Biochemist: The target is a lipoyl-binding domain-containing protein from Lactobacillaceae.

Target sequence: MNEATYFWTKEIDGKTRVGLTKAGQDELGSIKFANLPSVGDQVTAGKTLMSVEAEKAVSDIDSPVSGKIVAVNPQLDNDFDALNGEAEADAWLVDVQPA

Starting minibinder: SLEERVERVWERHKEELKASKYYEVYLKLRERLKEKGYEASFFKVLMEVAIEEGVPKSEFKAMFNAFFPMAKEHHEALQ

Backbone model:
């Protein structure tokens, strides 16, 4: 699947914020669980960013960007409702420090 | 039936998980999924059981990887 379809990116204070688009939500269906990287992890564009359990699939989803994880959305610590909500800005996943 | 399809998936992964350090987690997981319903979140139930069994958080990624094939087949059996 095309990573740009699943994710939006936004520059915030020199970091890249990665979040889930409405199209990504529709493609996966309701997300039950997400296994996100930890602060300090490296991610690589085209390699796994996260794994999800959702209505339509259990799968690995590739990152749209490369860099070091410097923040993870604290609302996702056992509650994935933000990934299923109407406000796309609330469906942010990680902040990435580019190389 | 749904029960037979899903439980056959669980049996297919039994020997692999018995050979892992997560066999007690596997046994509790399948009982808990029956109690909560087969459509309950596999990984949420897995994490609850792992915490109850005293699995350290440092092992959660390794445990997730050990169960990922079973989780994927479990989901496919629900379809």
């Amino acid at each position: 699947m095309n990573e740009a379809t699943y994710f939006w990116t936004k520059e915030i204070d020199g970091k890249t914020r990665v979040g889930l688009t409405k199209a990504g939500q529709d493609e996966l269906g309701s997300i039950k669980f997400a296994n996100l990287p930890s602060v300090g992890d490296q991610v690589t564009a085209g390699k796994t960013l996260m794994s999800v359990e959702a209505e339509k699939a259990v799968s690995d989803i590739d990152s749209p960007v490369s860099g070091k994880i410097v923040a993870v959305n604290p609302q996702l610590d056992n509650d994935f409702d933000a990934l299923n909500g109407e406000a796309e800005a609330d469906a942010w996943l990680v902040d990435v420090q580019p190389a | 039936s749904l029960e037979e399809r899903v439980e056959r998936v669980w049996e297919r992964h039994k020997e692999e998980l018995k050979a892992s350090k997560y066999y007690e987690v596997y046994l509790k997981l399948r009982e808990r999924l029956k109690e909560k319903g087969y459509e309950a979140s596999f990984f949420k139930v897995l994490m609850e059981v792992a915490i109850e069994e005293g699995v350290p958080k440092s092992e959660f990624k390794a445990m997730f990887n050990a169960f990922f094939p079973m989780a994927k087949e479990h989901h496919e059996a629900l379809q």

Structural biologist: All structures and outcomes here come from a model's predictions, with nothing measured in a lab.

Biochemist: F42→Q/H75→L in the binder: good idea or bad idea for binding?

Structural biologist: Bad idea; predicted binding drops. Q42 keeps the backbone hydrogen bond to target E53, and L75, in helix 4, rests on target A57 and V58 as histidine did. The contacts don't explain the drop, though both changes remove a ring.

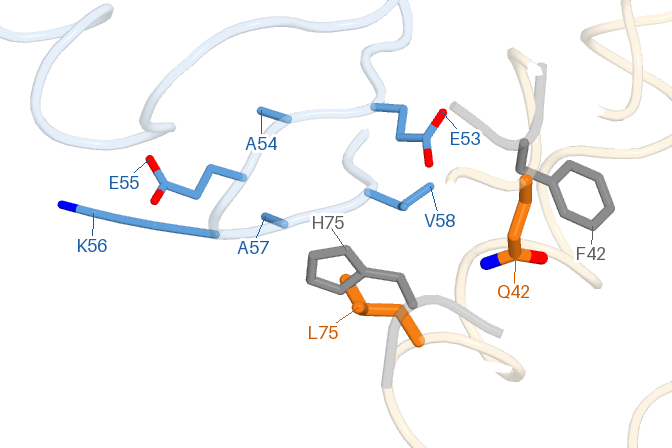
H75→L and F42→Q near target E53, A57 and V58, with old side chains gray, new ones orange and target residues blue. In every panel, a dashed line is a polar contact in that particular model; the text follows the consensus of the predictions, so the two can differ.

Biochemist: Does S41→A/M47→I/F64→L weaken the interaction?

Structural biologist: Yes, the model weakens it. Alanine lacks the hydroxyl of loop residue S41, and the hydrogen bond to target E53 disappears. I47 still meets target F33, and L64 still meets target F33 and N35, but leucine may cover that patch less well than a flat ring.

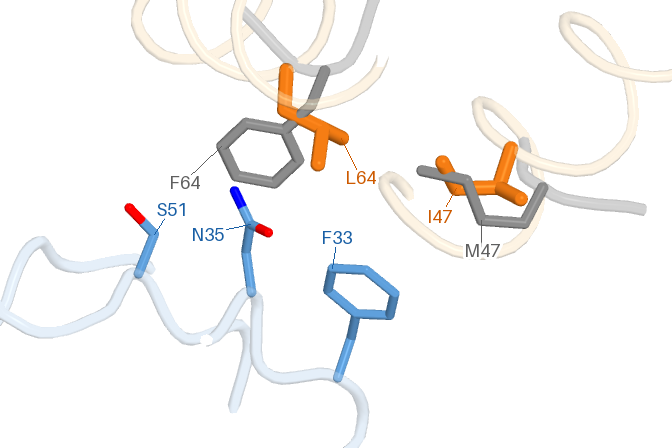
F64→L and M47→I beside target F33, N35 and S51.

Biochemist: Is it true that F64→N/A71→N/K72→N would leave binding unaffected?

Structural biologist: No, predicted binding falls sharply, and the binder has no reliable placement. Binder F64 lay against target F33 and N35, K72 against target V58, and A71 just grazed that valine. Three small polar amides probably suit these largely nonpolar contacts poorly.

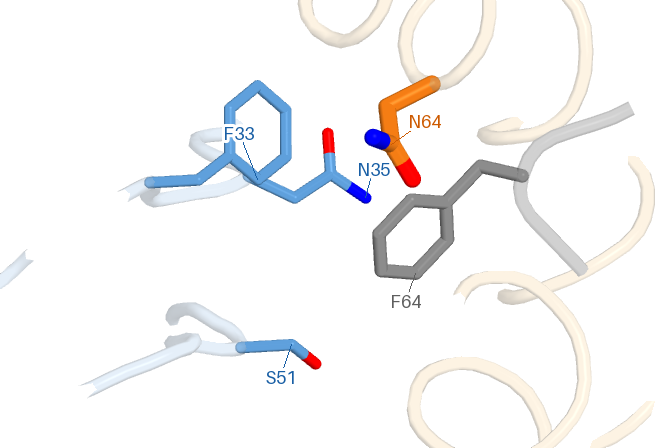
F64→N with target F33, N35 and S51.

Biochemist: Is S41→E/M47→V a good idea or a bad one?

Structural biologist: Neither, really. Predicted binding holds steady, and the baseline stays. E41 still lies against target K32 but loses the hydrogen bond to target E53, while the shorter V47 no longer reaches target F33. Both contacts seem dispensable, which casts suspicion on F64→L in the earlier trio.

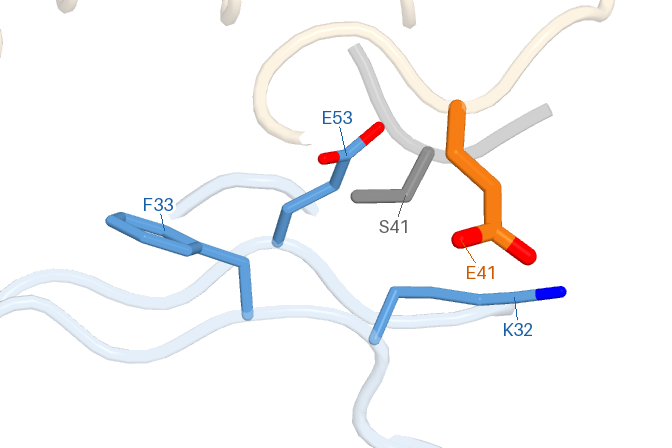
S41→E near target K32, F33 and E53.

Biochemist: Does E39→M/F68→Y/K72→H loosen the complex?

Structural biologist: Yes, it is predicted to loosen. Binder F68 spanned target S51, V58, S59 and D60; tyrosine hydrogen-bonds to that aspartate but otherwise rests only on the valine. H72 hardly reaches target V58, and M39 keeps its backbone bond to target K32. Binder F43 and H75 gain contacts, apparently too little to compensate.

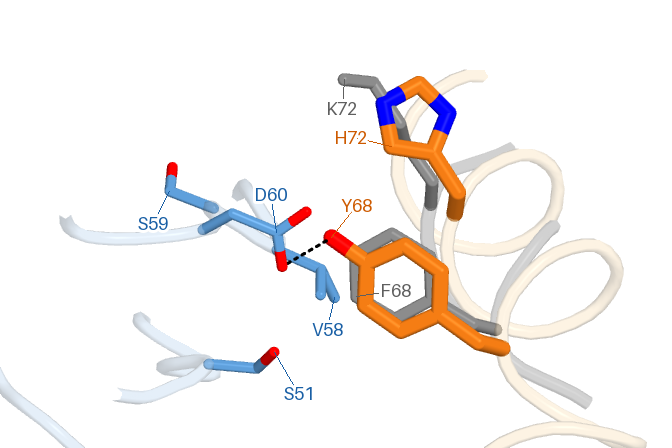
F68→Y and K72→H beside target S51, V58, S59 and D60.

Biochemist: Would S41→W/F42→E/K44→Y leave binding as it is?

Structural biologist: No, the computed drop is large. Binder positions 41 and 42 both lose their hydrogen bonds to target E53, Y44 gives up lysine's contact with target F80, and binder M47 leaves target F33. Bulky rings, plus a negative charge near the target's glutamate, may dislodge the start of helix 3.

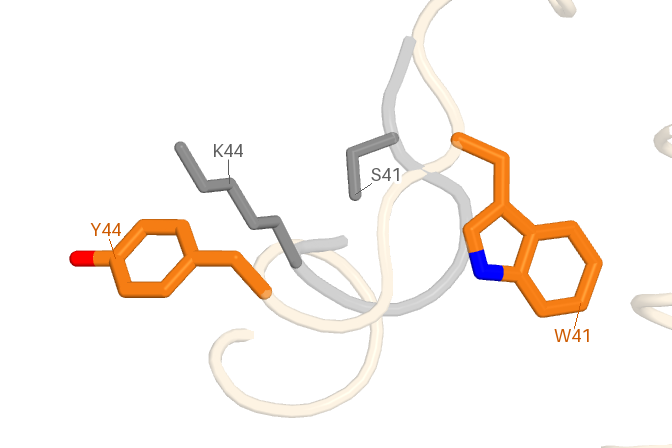
S41→W and K44→Y, with the old binder laid onto the new pose and no target residue close enough to draw.

Biochemist: What about F42→V/F43→H, good or bad?

Structural biologist: Bad; modelled affinity declines. Both positions keep their backbone bonds to target E53. H43 still touches target F33 and trades phenylalanine's packing on the glutamate for another hydrogen bond, while binder K57 gains a salt bridge to target D77. Extra polar bonds seem not to make up for two lost phenyl rings.

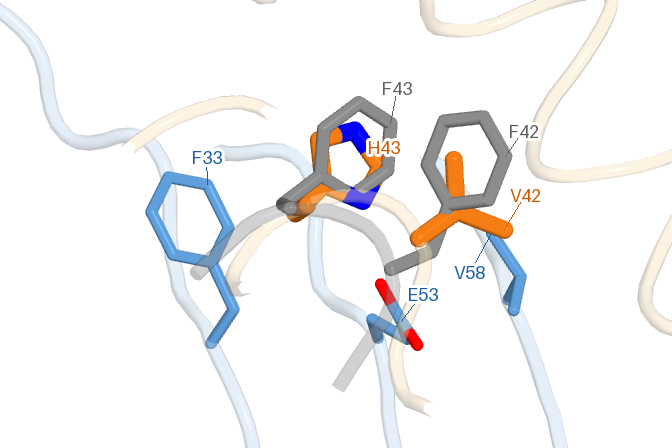
F43→H and F42→V near target F33, E53 and V58.

Biochemist: Does M47→R/H75→F weaken the interaction?

Structural biologist: No, the predicted interaction tightens, and this becomes the baseline. Binder F75 extends histidine's contact with target A57 and V58 to the loop residues E55 and K56, plausibly because its larger, nonpolar ring covers more surface. Position 47 moves from target F33 to N78. Binder K57 pairs with target D77, and binder K61 and N65 gain hydrogen bonds to target N35. Neither change can claim sole credit.

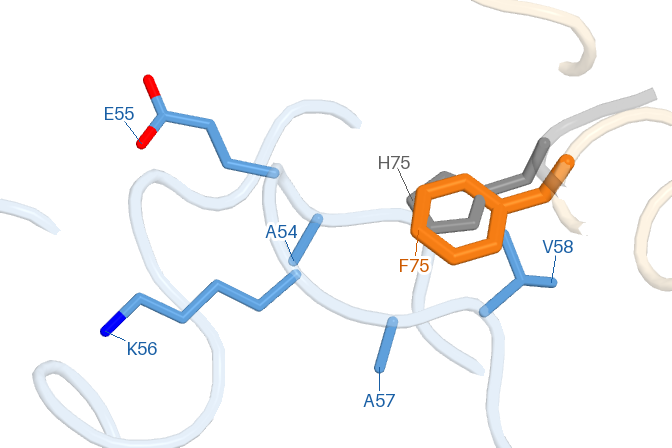
H75→F against target E55, K56, A57 and V58.

Biochemist: Is binding indifferent to S41→N/A71→L/F75→I?

Structural biologist: No, predicted binding falls steeply, with no trustworthy arrangement to inspect. The candidate removes the ring covering target E55 through V58, enlarges the alanine beside that valine, and replaces the serine bonded to target E53. Lost coverage and crowding are both possible causes.

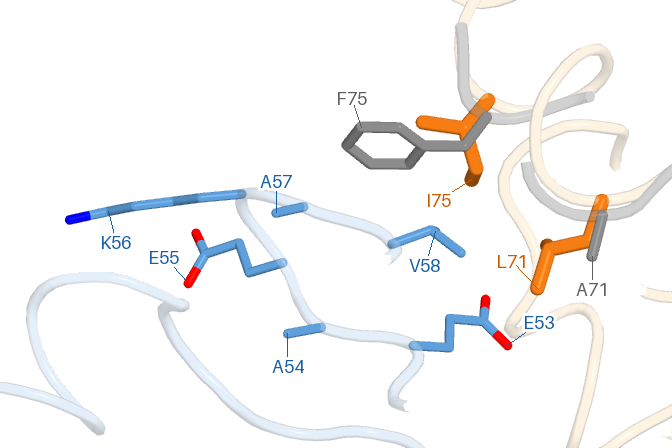
F75→I and A71→L near target E53 through V58.

Biochemist: R47→Y/K72→W: good move or bad?

Structural biologist: Bad; predicted affinity drops a long way. Y47 keeps target N78, adds target F33 and hydrogen-bonds to target D77, while W72 rests on target V58, which lysine only grazed. Binder F75 loses target E55, but the contacts hardly explain so large a decline.

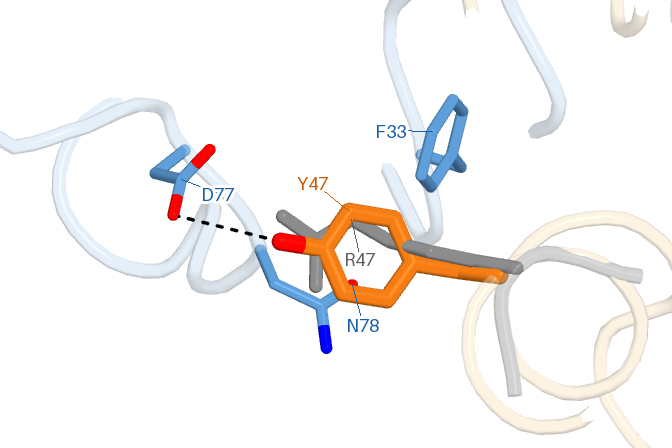
R47→Y with target F33, D77 and N78.

Biochemist: Does A40→K/F43→L weaken binding?

Structural biologist: Yes, in the prediction it does. Loop position 40 loses its faint contact with target E53. L43 retains phenylalanine's partners, target F33 and E53, and the backbone bond. Binder F68 and K72 gain contacts, while F75 loses target E55. Perhaps leucine fills the space beside the target's aromatic ring less well.

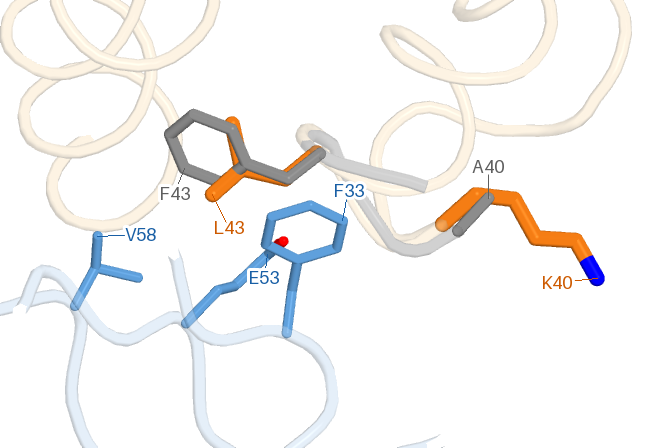
F43→L and A40→K near target F33, E53 and V58.

Biochemist: Is it true that K44→I/A71→F would make no difference?

Structural biologist: No, modelled binding drops greatly. I44 only brushes target K32 and E53, like the lysine in the baseline. F71 now presses on target E53 and V58, and binder F75 loses target E55. A ring in place of a methyl group may wedge helix 4 out of position.

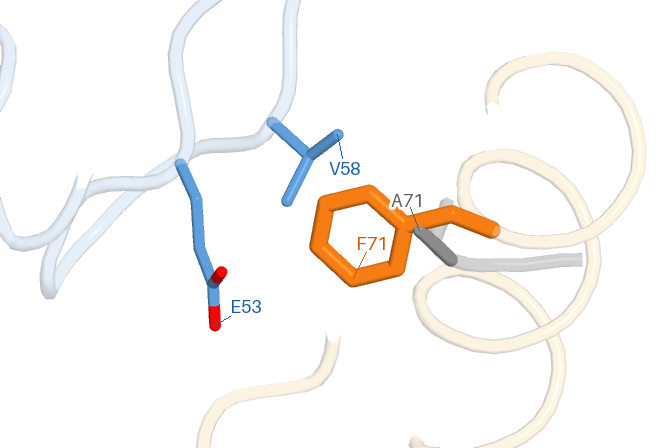
F71 from the change A71→F, beside target E53 and V58.

Biochemist: Good idea or bad idea: F43→H/R47→F/K61→W?

Structural biologist: Bad, with a large predicted loss. Binder K61 hydrogen-bonded to target N35 and the L36 backbone, and lay along target L36, P37 and S38; tryptophan only rests on the asparagine. A flexible lysine probably suits the backbone of that loop better. H43 again trades packing for a hydrogen bond to target E53, F47 shifts from target N78 to F33, and binder K57 loses its salt bridge.

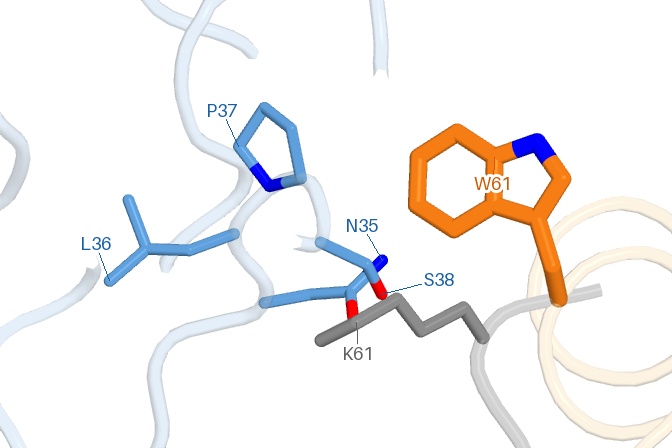
K61→W beside target N35, L36, P37 and S38.

Biochemist: Does L2→R/K44→L weaken the interaction?

Structural biologist: No, it is predicted to strengthen, so both changes join the baseline. Where lysine skimmed target K32 and E53, L44 settles against target F33, a natural partner for a hydrophobic side chain. Position 2, in helix 1, makes no lasting target contact either way. That suggests leucine is responsible, although it isn't tested alone.

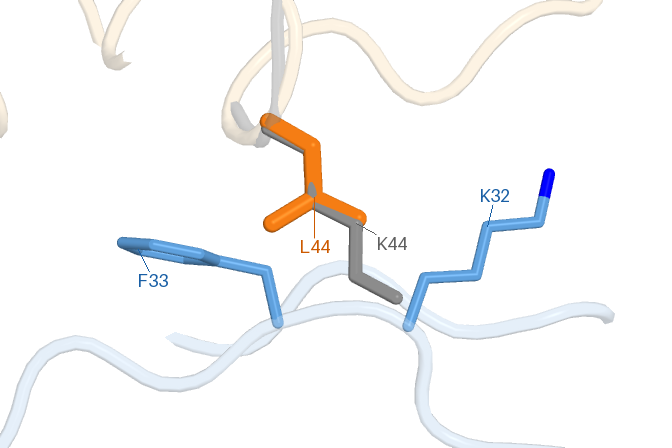
K44→L with target K32 and F33.

Biochemist: Would S20→T/F64→Y leave binding unaffected?

Structural biologist: Yes, essentially unaffected in the model, and neither change is kept. Loop position 20 stays off the target, and Y64 preserves the ring against target F33 and N35. Binder K57 loses its salt bridge, and binder K61 its backbone bond to target N35 and packing on target L36, at no evident net cost.

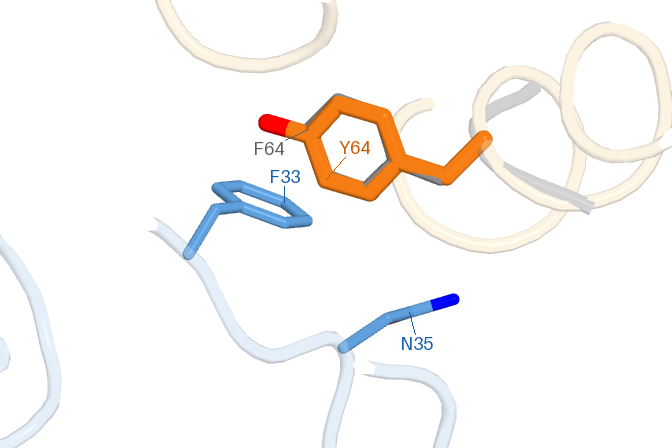
F64→Y against target F33 and N35.

Biochemist: Is F43→L/F68→E good or bad for binding?

Structural biologist: Bad; predicted binding plunges, and the model finds no convincing way to dock the binder. Two central rings go at once. A glutamate at 68 would also bring negative charge toward target D60 and hydrophobic V58, a likely mismatch with both.

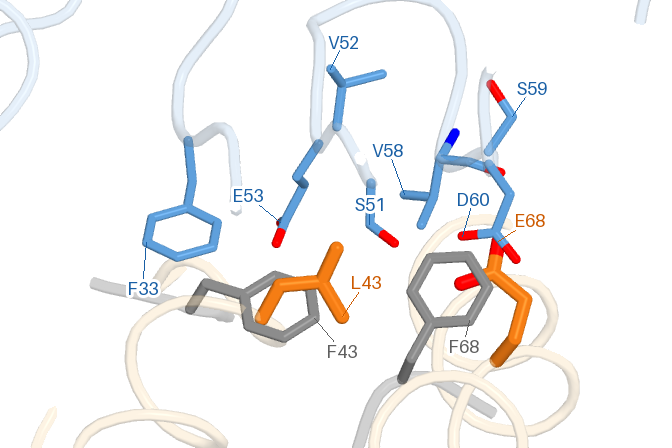
F43→L and F68→E near target F33, E53, V58 and D60.

Biochemist: Does S58→V/F64→Y/F68→L weaken things?

Structural biologist: No, the predicted interaction is about the same, so the baseline stands. Binder position 58 stays clear of the target, and Y64 keeps its partners. Of phenylalanine's contacts, L68 retains only target S51. Binder K72, however, trades its hydrogen bond to the target V58 backbone for packing on that residue and a salt bridge to target D60, possibly compensating. Binder K57 again loses its salt bridge.

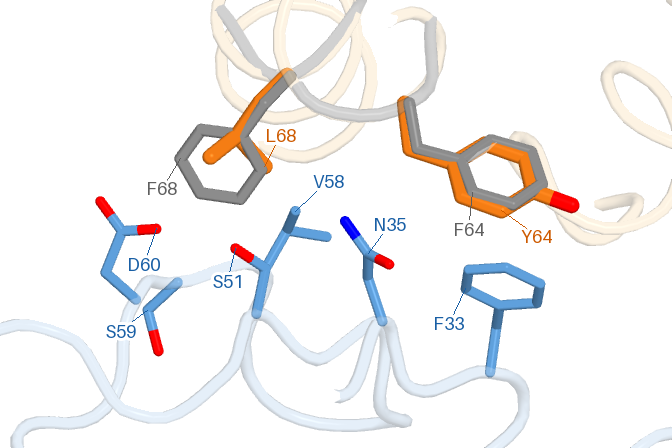
F68→L and F64→Y with target F33, N35, S51, V58 and D60.

Biochemist: Is it true that I51→K/F64→Y/N65→K would leave binding unchanged?

Structural biologist: No, predicted binding rises, and all three changes are kept. Binder K51, like the isoleucine, makes no stable target contact. Y64 stays on target F33 and N35, and K65 only grazes the latter, losing asparagine's hydrogen bond. Binder K57 loses target D77, and K61 loses target P37. These contacts don't explain the gain. Both earlier Y64 candidates were neutral, so the lysines may help by adding positive charge against an acidic target.

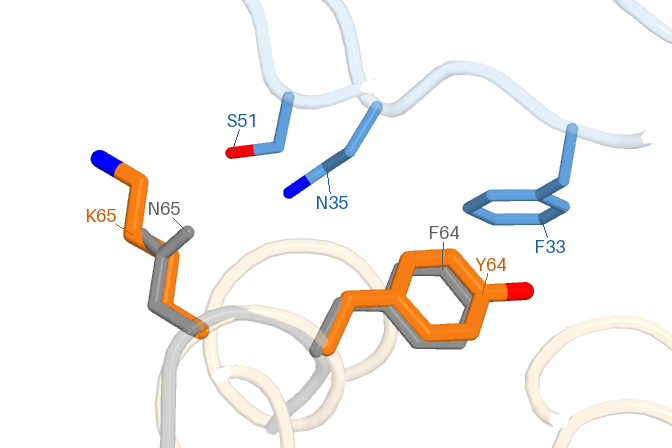
F64→Y and N65→K near target F33, N35 and S51.

Biochemist: Which design comes out best overall?

Structural biologist: That one, carrying L2→R/K44→L/M47→R/I51→K/F64→Y/N65→K/H75→F. It is predicted to bind far better than the starting design, with a confidently modelled interface.

Its sequence: SREERVERVWERHKEELKASKYYEVYLKLRERLKEKGYEASFFLVLREVAKEEGVPKSEFKAMYKAFFPMAKEHFEALQ

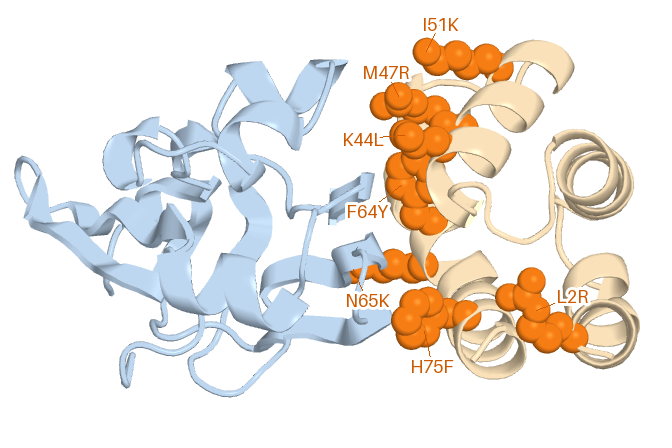
The whole final complex, with the target pale blue, the binder pale orange and side chains that differ from the start as orange spheres.

Biochemist: So what does this target want from a binder?

Structural biologist: The predictions favor hydrophobic cover over two patches on its strands. Target F33 is met by binder F43, L44 and an aromatic at 64, either phenylalanine or tyrosine. The surface around target V58 takes F68 and F75, although leucine at 68 is tolerated in one combination.

Hydrogen bonds surround that core. The backbone of binder F42 and F43 holds target E53, helped by a seemingly replaceable S41. Binder K61 reaches target N35 and L36, and K72 the target V58 backbone. The salt bridge to target D77 appears optional.

Since the changes come in groups, the cautions are inferences. The predictions disfavor replacing F42, F43, K61 or K72, enlarging A71, or putting aromatics at 47. They also disfavor tyrosine or isoleucine at 44, aliphatic side chains at 64 or 75, asparagine at 64, and glutamate or tyrosine at 68. Extra contacts alone are a poor guide: the favored designs keep the central rings in place, with flexible, positively charged side chains around them.